Minibinder edits against an HK97 gp10 family phage protein

The target is an HK97 gp10 family phage protein from Sphingomonadaceae, or possibly one domain of it.

Target sequence: MAFNPNALKSVSAVADLSKTGKRTARDVVLEAIKTQIALFNDPKKDGRRWFRSGASDTAFSIRYGNSALKLRGDETQLAVETKAFPEAMAYFADEIGKGVFDAQLDALEKARAARTDKMRETRKTKPKADKAAS

Starting binder sequence: SEEREEIRRMLESMRETISEMQRIVLPMMREARERGMSPELQQRLTDAFFALVKAKAKLSQARELLQ

Co-folded model of the target and the binder:
């Protein structure tokens, strides 16, 4: 029995499937690293750079949101010969995909979840000052 | 179970194969950059590398669920 390709649907057209699932912190950082490589390869491209280049070396961090990861011991900034910057980024992308940074990412996700719960609790408690118009 | 162990072995074999593919793509990315090849080609090679990272990460997640 042959599959009929006309039965295919765009995920965007299926409401309960078009909603992206919760992204892991790994996925967030991996996408951002890919963006940094693109920014490195195109100096004219707009975007916040995690790196700065000197005469021969490039200093960089790797970030989840506004937080820098500890990449080696407690170091959140490292440097590499500028021509090797994309390789360094690829190295850390692979390490993140393997889960090497999961303890740090889990801590950051827990902090985000705690902030979300605090926001929900604040909305449920008596917000008279902010909702007096009703 | 014997089925779980078989699936675990298959997942690890796939992860190793993806690592071999990564070892091929990374020098291609370097070469394309060093030769000043088109920005489109450089981006496509970077995309391919990251697709491999993501595939390997998903296989690791699947392996964790078998434990």
């Amino acid at each position: 029995m042959a599959f009929n390709p006309n039965a295919l649907k765009s995920v965007s057209a299926v409401a309960d499937l078009s909603k992206t699932g919760k992204r892991t912190a790994r996925d967030v950082v991996l996408e951002a690293i890919k963006t940094q490589i693109a920014l490195f390869n195109d100096p004219k491209k707009d975007g916040r750079r995690w790196f700065r280049s000197g005469a021969s070396d490039t200093a960089f961090s790797i970030r989840y949101g506004n937080s820098a990861l500890k990449l080696r011991g407690d170091e959140t900034q490292l440097a590499v010969e500028t021509k090797a910057f994309p390789e360094a980024m690829a190295y850390f992308a692979d390490e993140i995909g393997k889960g090497v940074f999961d303890a740090q990412l889990d801590a950051l996700e827990k902090a985000r979840a705690a902030r979300t719960d605090k926001m929900r609790e604040t909305r449920k408690t008596k917000p008279k000052a902010d909702k007096a118009a009703s | 179970s014997e089925e779980r162990e078989e699936i675990r072995r298959m997942l690890e074999s796939m992860r190793e194969t993806i690592s071999e593919m990564q070892r091929i793509v990374l020098p291609m990315m370097r070469e394309a950059r060093e030769r000043g090849m088109s920005p489109e080609l450089q981006q496509r090679l970077t995309d391919a590398f990251f697709a491999l990272v993501k595939a390997k990460a998903k296989l690791s997640q699947a392996r964790e669920l078998l434990q």

Every structure and outcome described here is computed rather than measured.

The first step, p.Lys54Phe in the binder's second helix, ranks about level with the starting design. Lys54 forms a salt bridge with target Glu31, whereas the phenylalanine ring lies against target Leu30 and Glu31. Elsewhere, binder Lys58 and Glu64 pair with target Asp27 and Arg26, while binder Gln22 loses its hydrogen bond to target Asp94. The gains and losses may cancel, and the starting design remains the parent sequence, the best design so far.

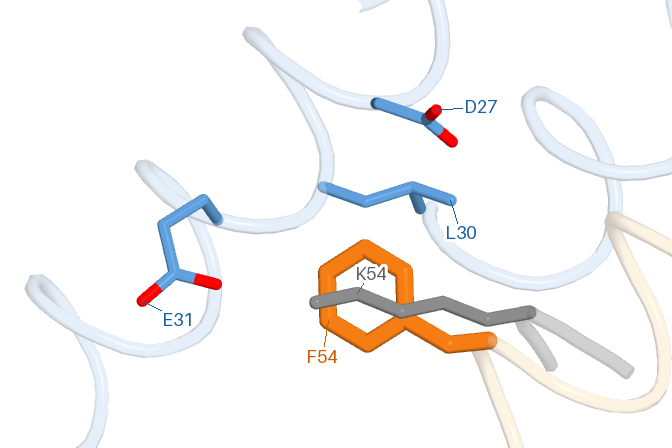
The p.Lys54Phe edit, with the old side chain in gray, the new one in orange, and target Asp27, Leu30 and Glu31 in blue. The close-ups each come from a single predicted structure, whose polar contacts are dashed; some don't hold up in repeat predictions, and the text doesn't count them.

With p.Phe49Tyr, also in the second helix, computed binding goes up. Either ring rests on target Ala90, but the tyrosine hydroxyl adds a hydrogen bond to that residue's backbone. Gaining a polar anchor without giving up the packing is the likely benefit. Tyr49 enters the parent sequence.

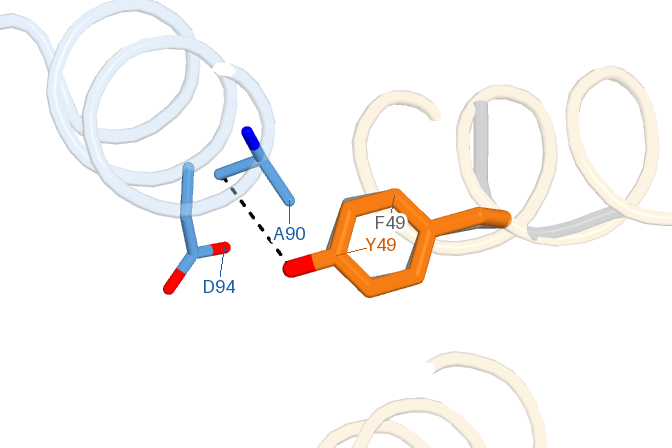
The p.Phe49Tyr edit beside target Ala90 and Asp94.

The second-helix pair p.Lys54Arg and p.Lys56Arg scores below the parent sequence and is dropped. Lys54 only grazes the target in the parent's model, while Arg54 meets target Leu30 and pairs with Glu31, though near the target's positive Lys34. Arg56 gives up the lysine's salt bridge to target Asp94 and merely brushes target Lys98. Poorer charge matching could be responsible, but this step does not separate the two edits.

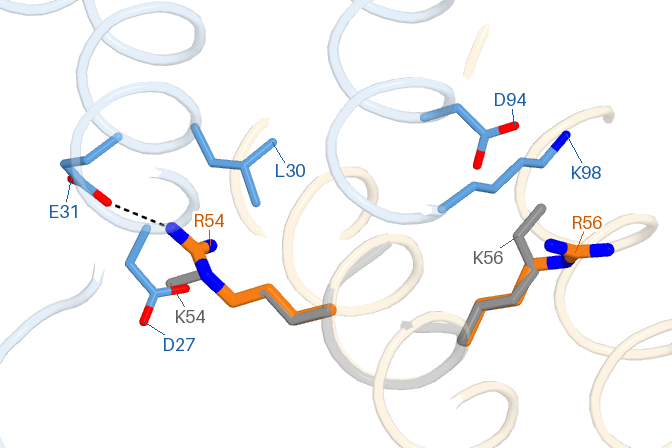
The p.Lys54Arg and p.Lys56Arg edits with target Asp27, Leu30, Glu31, Asp94 and Lys98.

Near the start of the second helix, p.Gln42Arg with p.Gln43Asn ranks far worse. Both glutamines have only marginal contact with the target. Arg42 settles against target Asn41 and hydrogen-bonds to its backbone, while Asn43 stays at the fringe, by target Ala38 and Asn41. These contacts do not explain so large a drop, and neither edit is kept.

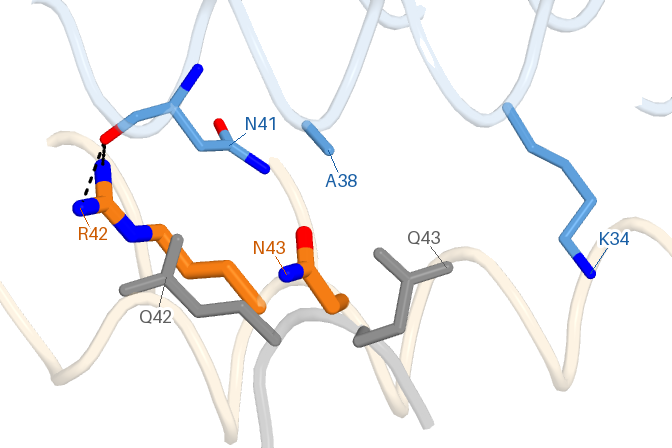
The p.Gln42Arg and p.Gln43Asn edits near target Lys34, Ala38 and Asn41.

The edit p.Thr46Ala sends computed binding sharply down. From the second helix, Thr46 fits against target Lys34 and Ile37, and the shorter alanine holds neither steadily. The lost packing probably matters more than a new salt bridge between binder Lys58 and target Asp27. Threonine stays.

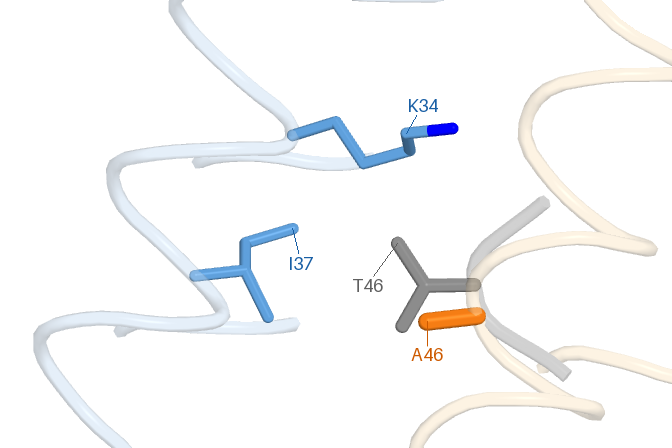
The p.Thr46Ala edit with target Lys34 and Ile37.

Made alone, p.Gln42Arg scores below the parent sequence and is set aside. Glutamine and arginine both just skim target Asn41 here, so their own contacts say little. Binder Arg33, however, trades its contact with target Asn41 for one with target Pro86, which suggests an indirect cost.

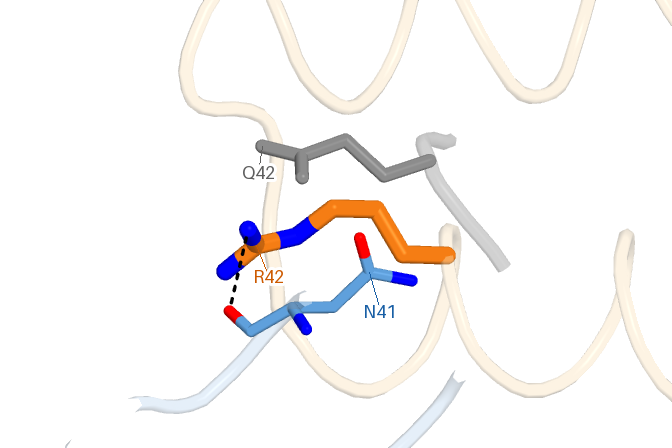
The p.Gln42Arg edit beside target Asn41.

A design with p.Asp47Ser and p.Phe50Ile, midway along the second helix, is expected to be a stronger binder. Ser47 lacks the aspartate's salt bridge to target Lys34. Ile50 still touches target Leu30 and Lys34, but not the Ile33, Ile37 and Ala93 that phenylalanine also reaches. Meanwhile, binder Gln42 gains a hydrogen bond to target Asn41, and binder Tyr49 moves its hydrogen bond from target Ala90 to Asp94, which loses its pairing with binder Lys56. Smaller side chains may let the helix seat better, although neither edit can be credited alone. Both join the parent sequence.

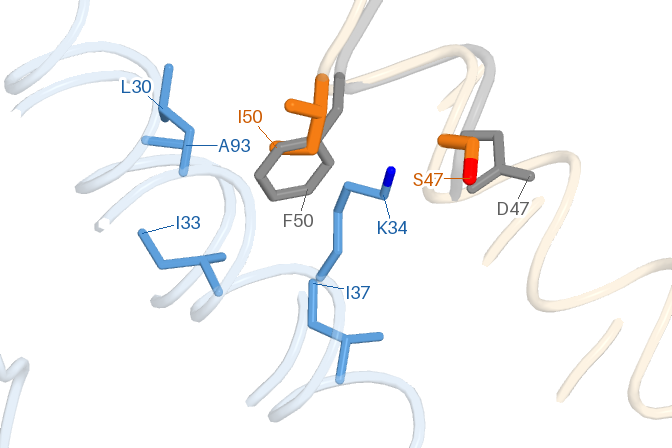
The p.Asp47Ser and p.Phe50Ile edits with target Leu30, Ile33, Lys34, Ile37 and Ala93.

In the first helix, p.Gln22Lys with p.Met29Trp makes the design much less likely to bind, by the model. Lys22 replaces a hydrogen bond to target Asp94 with a salt bridge. Met29 hardly reaches target Ile37, whereas tryptophan presses on target Ile37, Asn41 and Pro86. Binder Arg33 loses its hold on target Asn41 and the Lys83 backbone, so the large ring may be crowding it, though Lys22 could also contribute. The pair is discarded.

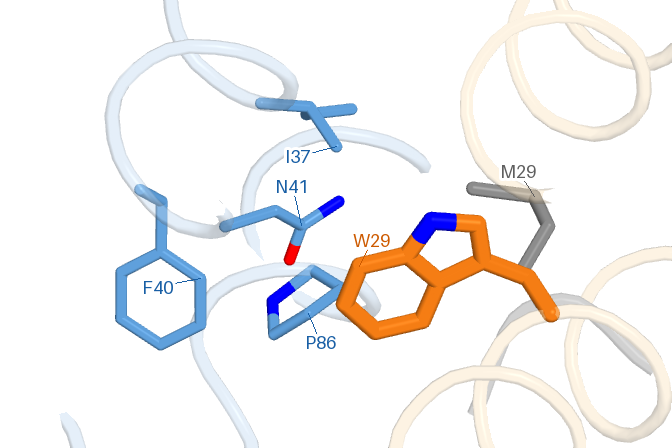
The p.Met29Trp edit among target Ile37, Phe40, Asn41 and Pro86.

The single edit p.Gln22Tyr ranks worse. Tyrosine keeps the glutamine's hydrogen bond to target Asp94 and also leans on that residue. Binder Tyr49 then lets go of Asp94 and returns to the target's Ala90 backbone, and binder Leu26 leaves target Glu87. The two tyrosines may be competing for one site, and the restored salt bridge from binder Lys56 does not appear to compensate. Gln22 stays.

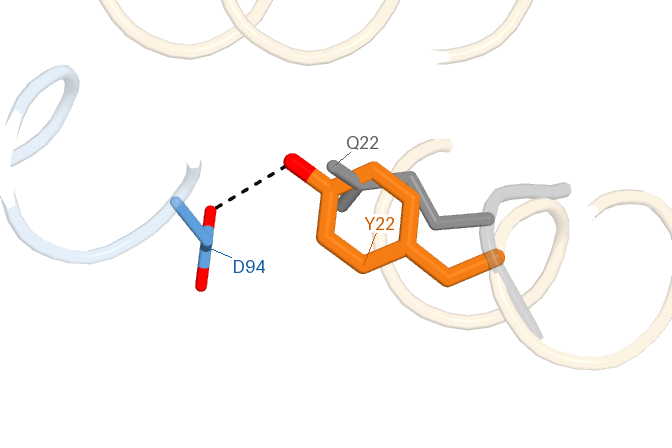
The p.Gln22Tyr edit at target Asp94, with the old binder laid onto the new pose.

After p.Ile50Trp, the design scores far below the parent sequence. Ile50 sits against target Leu30 and Lys34, but the tryptophan variant cannot be placed reliably on the target, so its contacts are unknown. The ring is plausibly too bulky for this central position, and isoleucine is retained.

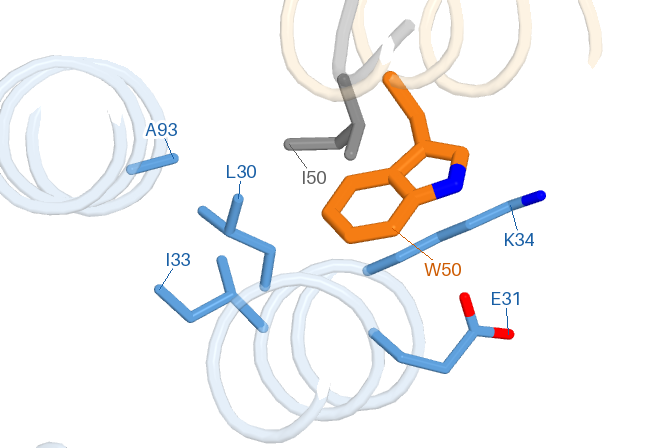
The p.Ile50Trp edit with target Leu30, Glu31, Ile33, Lys34 and Ala93.

At the binder's C-terminus, p.Gln67Ser leaves computed binding essentially unchanged. Neither side chain makes lasting contact with the target from this loop position, which fits the outcome. The edit is not carried forward.

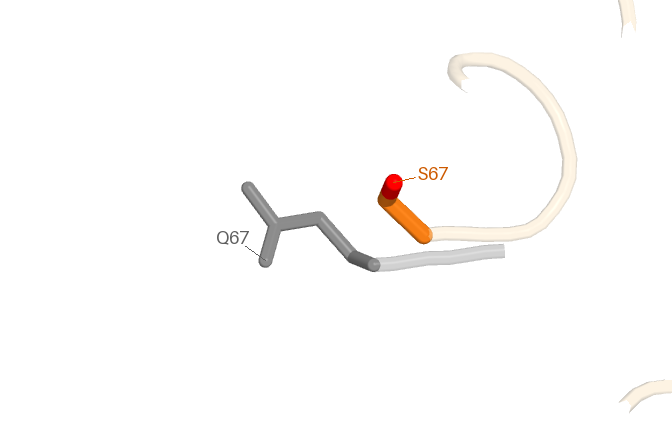
The p.Gln67Ser edit, with no target residue near enough to draw.

Combining p.Arg30Pro with p.Gln42Arg gives what is expected to be a weaker binder. In the first helix, Arg30 pairs with target Glu87 and hydrogen-bonds to the backbone of target Lys83. Proline merely rests against Glu87, and it generally strains a helix. Arg42 engages target Asn41 more fully than glutamine does, but binder Arg33 loses that residue and binder Tyr49 loses its hydrogen bond to target Asp94. Either edit could carry the cost, and neither is kept.

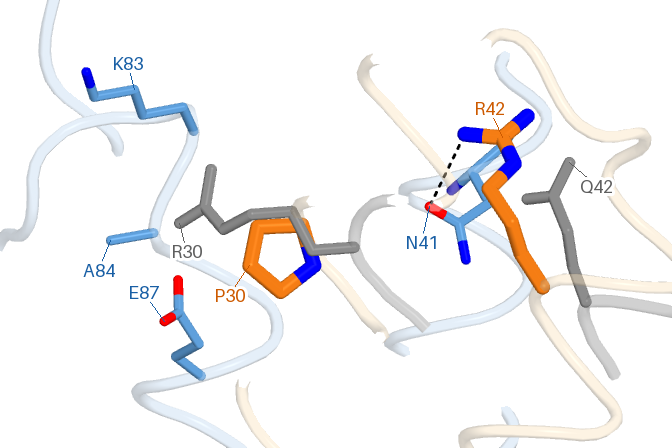
The p.Arg30Pro and p.Gln42Arg edits with target Asn41, Lys83, Ala84 and Glu87.

Together, p.Leu41Thr and p.Lys54Arg score above the parent sequence. Binder position 41, early in the second helix, has no stable target contact with either side chain. Lys54 touches target Leu30 and pairs with Glu31, while arginine bridges to both target Asp27 and Glu31, despite the like charge of target Lys34 nearby. Its broad guanidinium group seems suited to these two acids, a helical turn apart. Still, Arg54 is not tested alone and is also part of the earlier pair that ranks worse, so Thr41 may contribute. Both edits pass into the parent sequence.

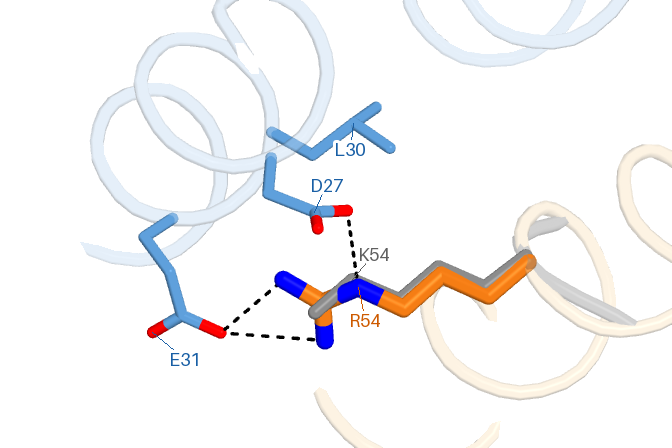
The p.Lys54Arg edit with target Asp27, Leu30 and Glu31.

The second-helix edits p.Ser47Trp and p.Val53Thr bring computed binding steeply down. Serine scarcely meets target Lys34, while tryptophan lies along it and bonds to its backbone. Val53 nestles among target Leu30, Ala93 and Asp94, and threonine gives up Leu30 while hydrogen-bonding to Asp94. Binder Arg33 and Gln42 both lose target Asn41. Extra bulk may shift the helix, or a hydroxyl may suit the mostly nonpolar patch poorly. Both edits are dropped.

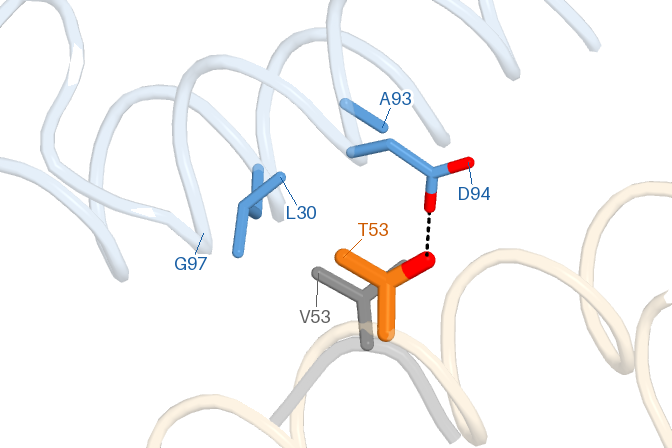
The p.Val53Thr edit with target Leu30, Ala93, Asp94 and Gly97.

The p.Ile50Glu variant ranks far worse and is not kept. In the parent sequence Ile50 lies against target Lys34, and with glutamate the prediction finds no dependable arrangement. Although an acid could in principle pair with that lysine, the surrounding target Leu30, Ile33 and Ala93 are nonpolar, and burying a charge there is probably costly.

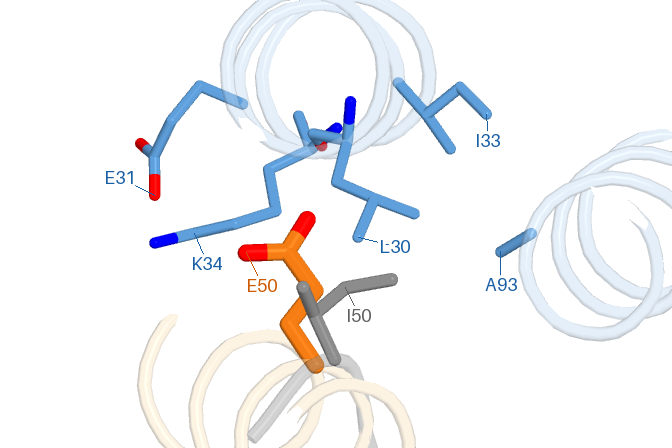
The p.Ile50Glu variant laid onto the earlier design's pose, with target Leu30, Glu31, Ile33, Lys34 and Ala93.

With p.Glu12Lys and p.Gln42Arg, the design is less likely to bind, by the model. Position 12 in the first helix has no steady partner on the target before or after. Arg42 hydrogen-bonds to the backbone of target Asn41 in place of the glutamine's bond to that residue. Binder Arg33 again loses Asn41, and target Asp94 exchanges its hydrogen bond with binder Tyr49 for a salt bridge with binder Lys56. This resembles earlier Arg42 variants, though an effect of Lys12 cannot be excluded. The parent sequence stands.

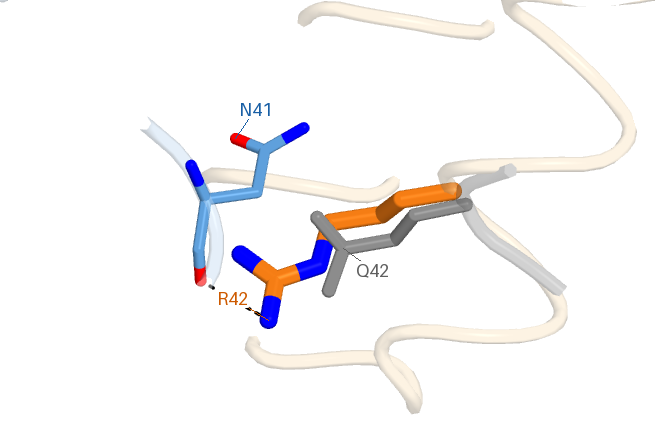
The p.Gln42Arg edit next to target Asn41.

The edit p.Ala48Ile scores about the same as the parent sequence and is not adopted. Although it is next to Tyr49 in the binder's second helix, neither alanine nor isoleucine engages the target, so the added bulk presumably points away from the interface.

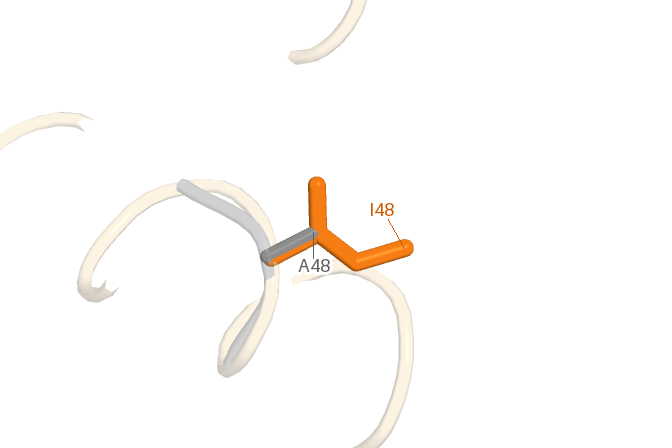
The p.Ala48Ile edit, with no target residue within drawing distance.

Tried alone on the current parent sequence, p.Gln42Arg ranks worse. Arginine stays against target Asn41 but lacks the glutamine's hydrogen bond. Binder Arg33 loses Asn41, and binder Tyr49 loses its hydrogen bond to target Asp94 as binder Lys56 pairs there. Since Arg42 variants fare worse with or without a hydrogen bond of their own, the longer, charged side chain may be unsettling the surrounding interface. Gln42 stays.

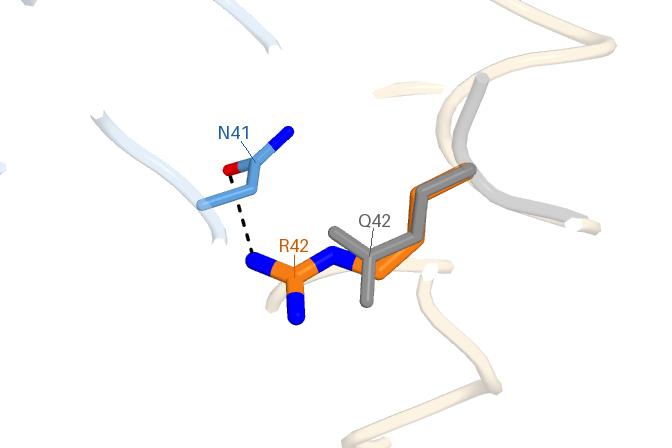
The p.Gln42Arg edit and target Asn41.

For the first-helix pair p.Gln22Lys and p.Arg33Met, computed binding goes down. Lys22 again turns the hydrogen bond with target Asp94 into a salt bridge. Met33 preserves the arginine's packing against target Phe40 and Pro86 but misses Asn41. That loss may matter, but Lys22 also appears in an earlier unfavorable pair, so the cause is unresolved. Neither edit is kept.

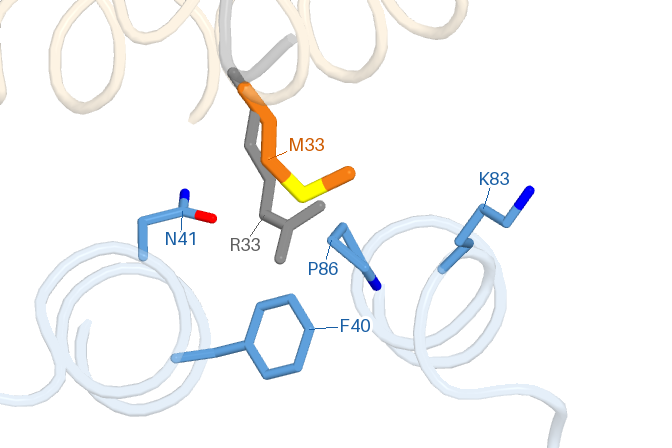
The p.Arg33Met edit with target Phe40, Asn41, Lys83 and Pro86.

The best design overall carries p.Leu41Thr, p.Asp47Ser, p.Phe49Tyr, p.Phe50Ile and p.Lys54Arg. It ranks far better than the starting design, and its interface is predicted with confidence.

Final binder sequence: SEEREEIRRMLESMRETISEMQRIVLPMMREARERGMSPETQQRLTSAYIALVRAKAKLSQARELLQ

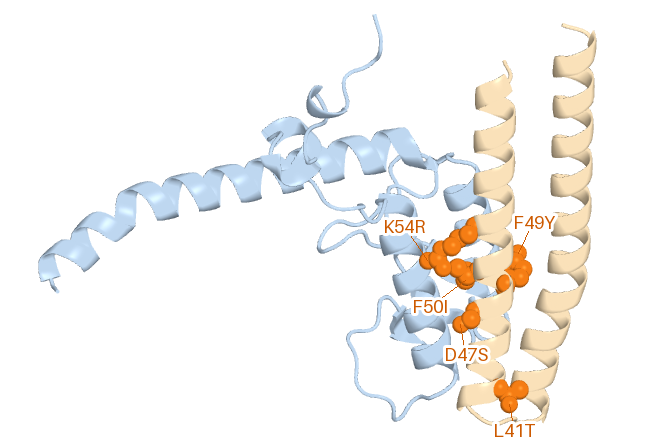
The whole final complex, with the target in pale blue, the binder in pale orange and the side chains that differ from the start as orange spheres.

Against this target, the predictions favor a second helix with compact packing residues: binder Thr46 on target Lys34 and Ile37, Ile50 on target Lys34, Val53 on target Leu30, Ala93 and Asp94, and Ala57 on target Gly97. Ile50 is favored together with a small Ser47. Around this core, they favor polar groups matched to the target's acids and amide, with binder Tyr49 and Gln22 hydrogen-bonding to target Asp94, Gln42 to target Asn41, and Arg54, introduced with Thr41, spanning target Asp27 and Glu31. Tyr49 is the only gain traced to a single edit. In the first helix, the favored design keeps Leu26 and Arg30 at target Glu87, and Arg33 across target Phe40, Asn41 and Pro86.

In the binder, the predictions disfavor tryptophan or glutamate at 50, alanine at 46, arginine at 42 and tyrosine at 22. Lys22, Trp29, Pro30, Met33, Asn43, Trp47, Thr53 and Arg56 are suspect only from paired edits, while the edits at 48 and 67 make little difference. Larger side chains that add contacts of their own often displace those of their neighbors, and the predictions tend to favor keeping the shared contacts at target Asn41 and Asp94 intact.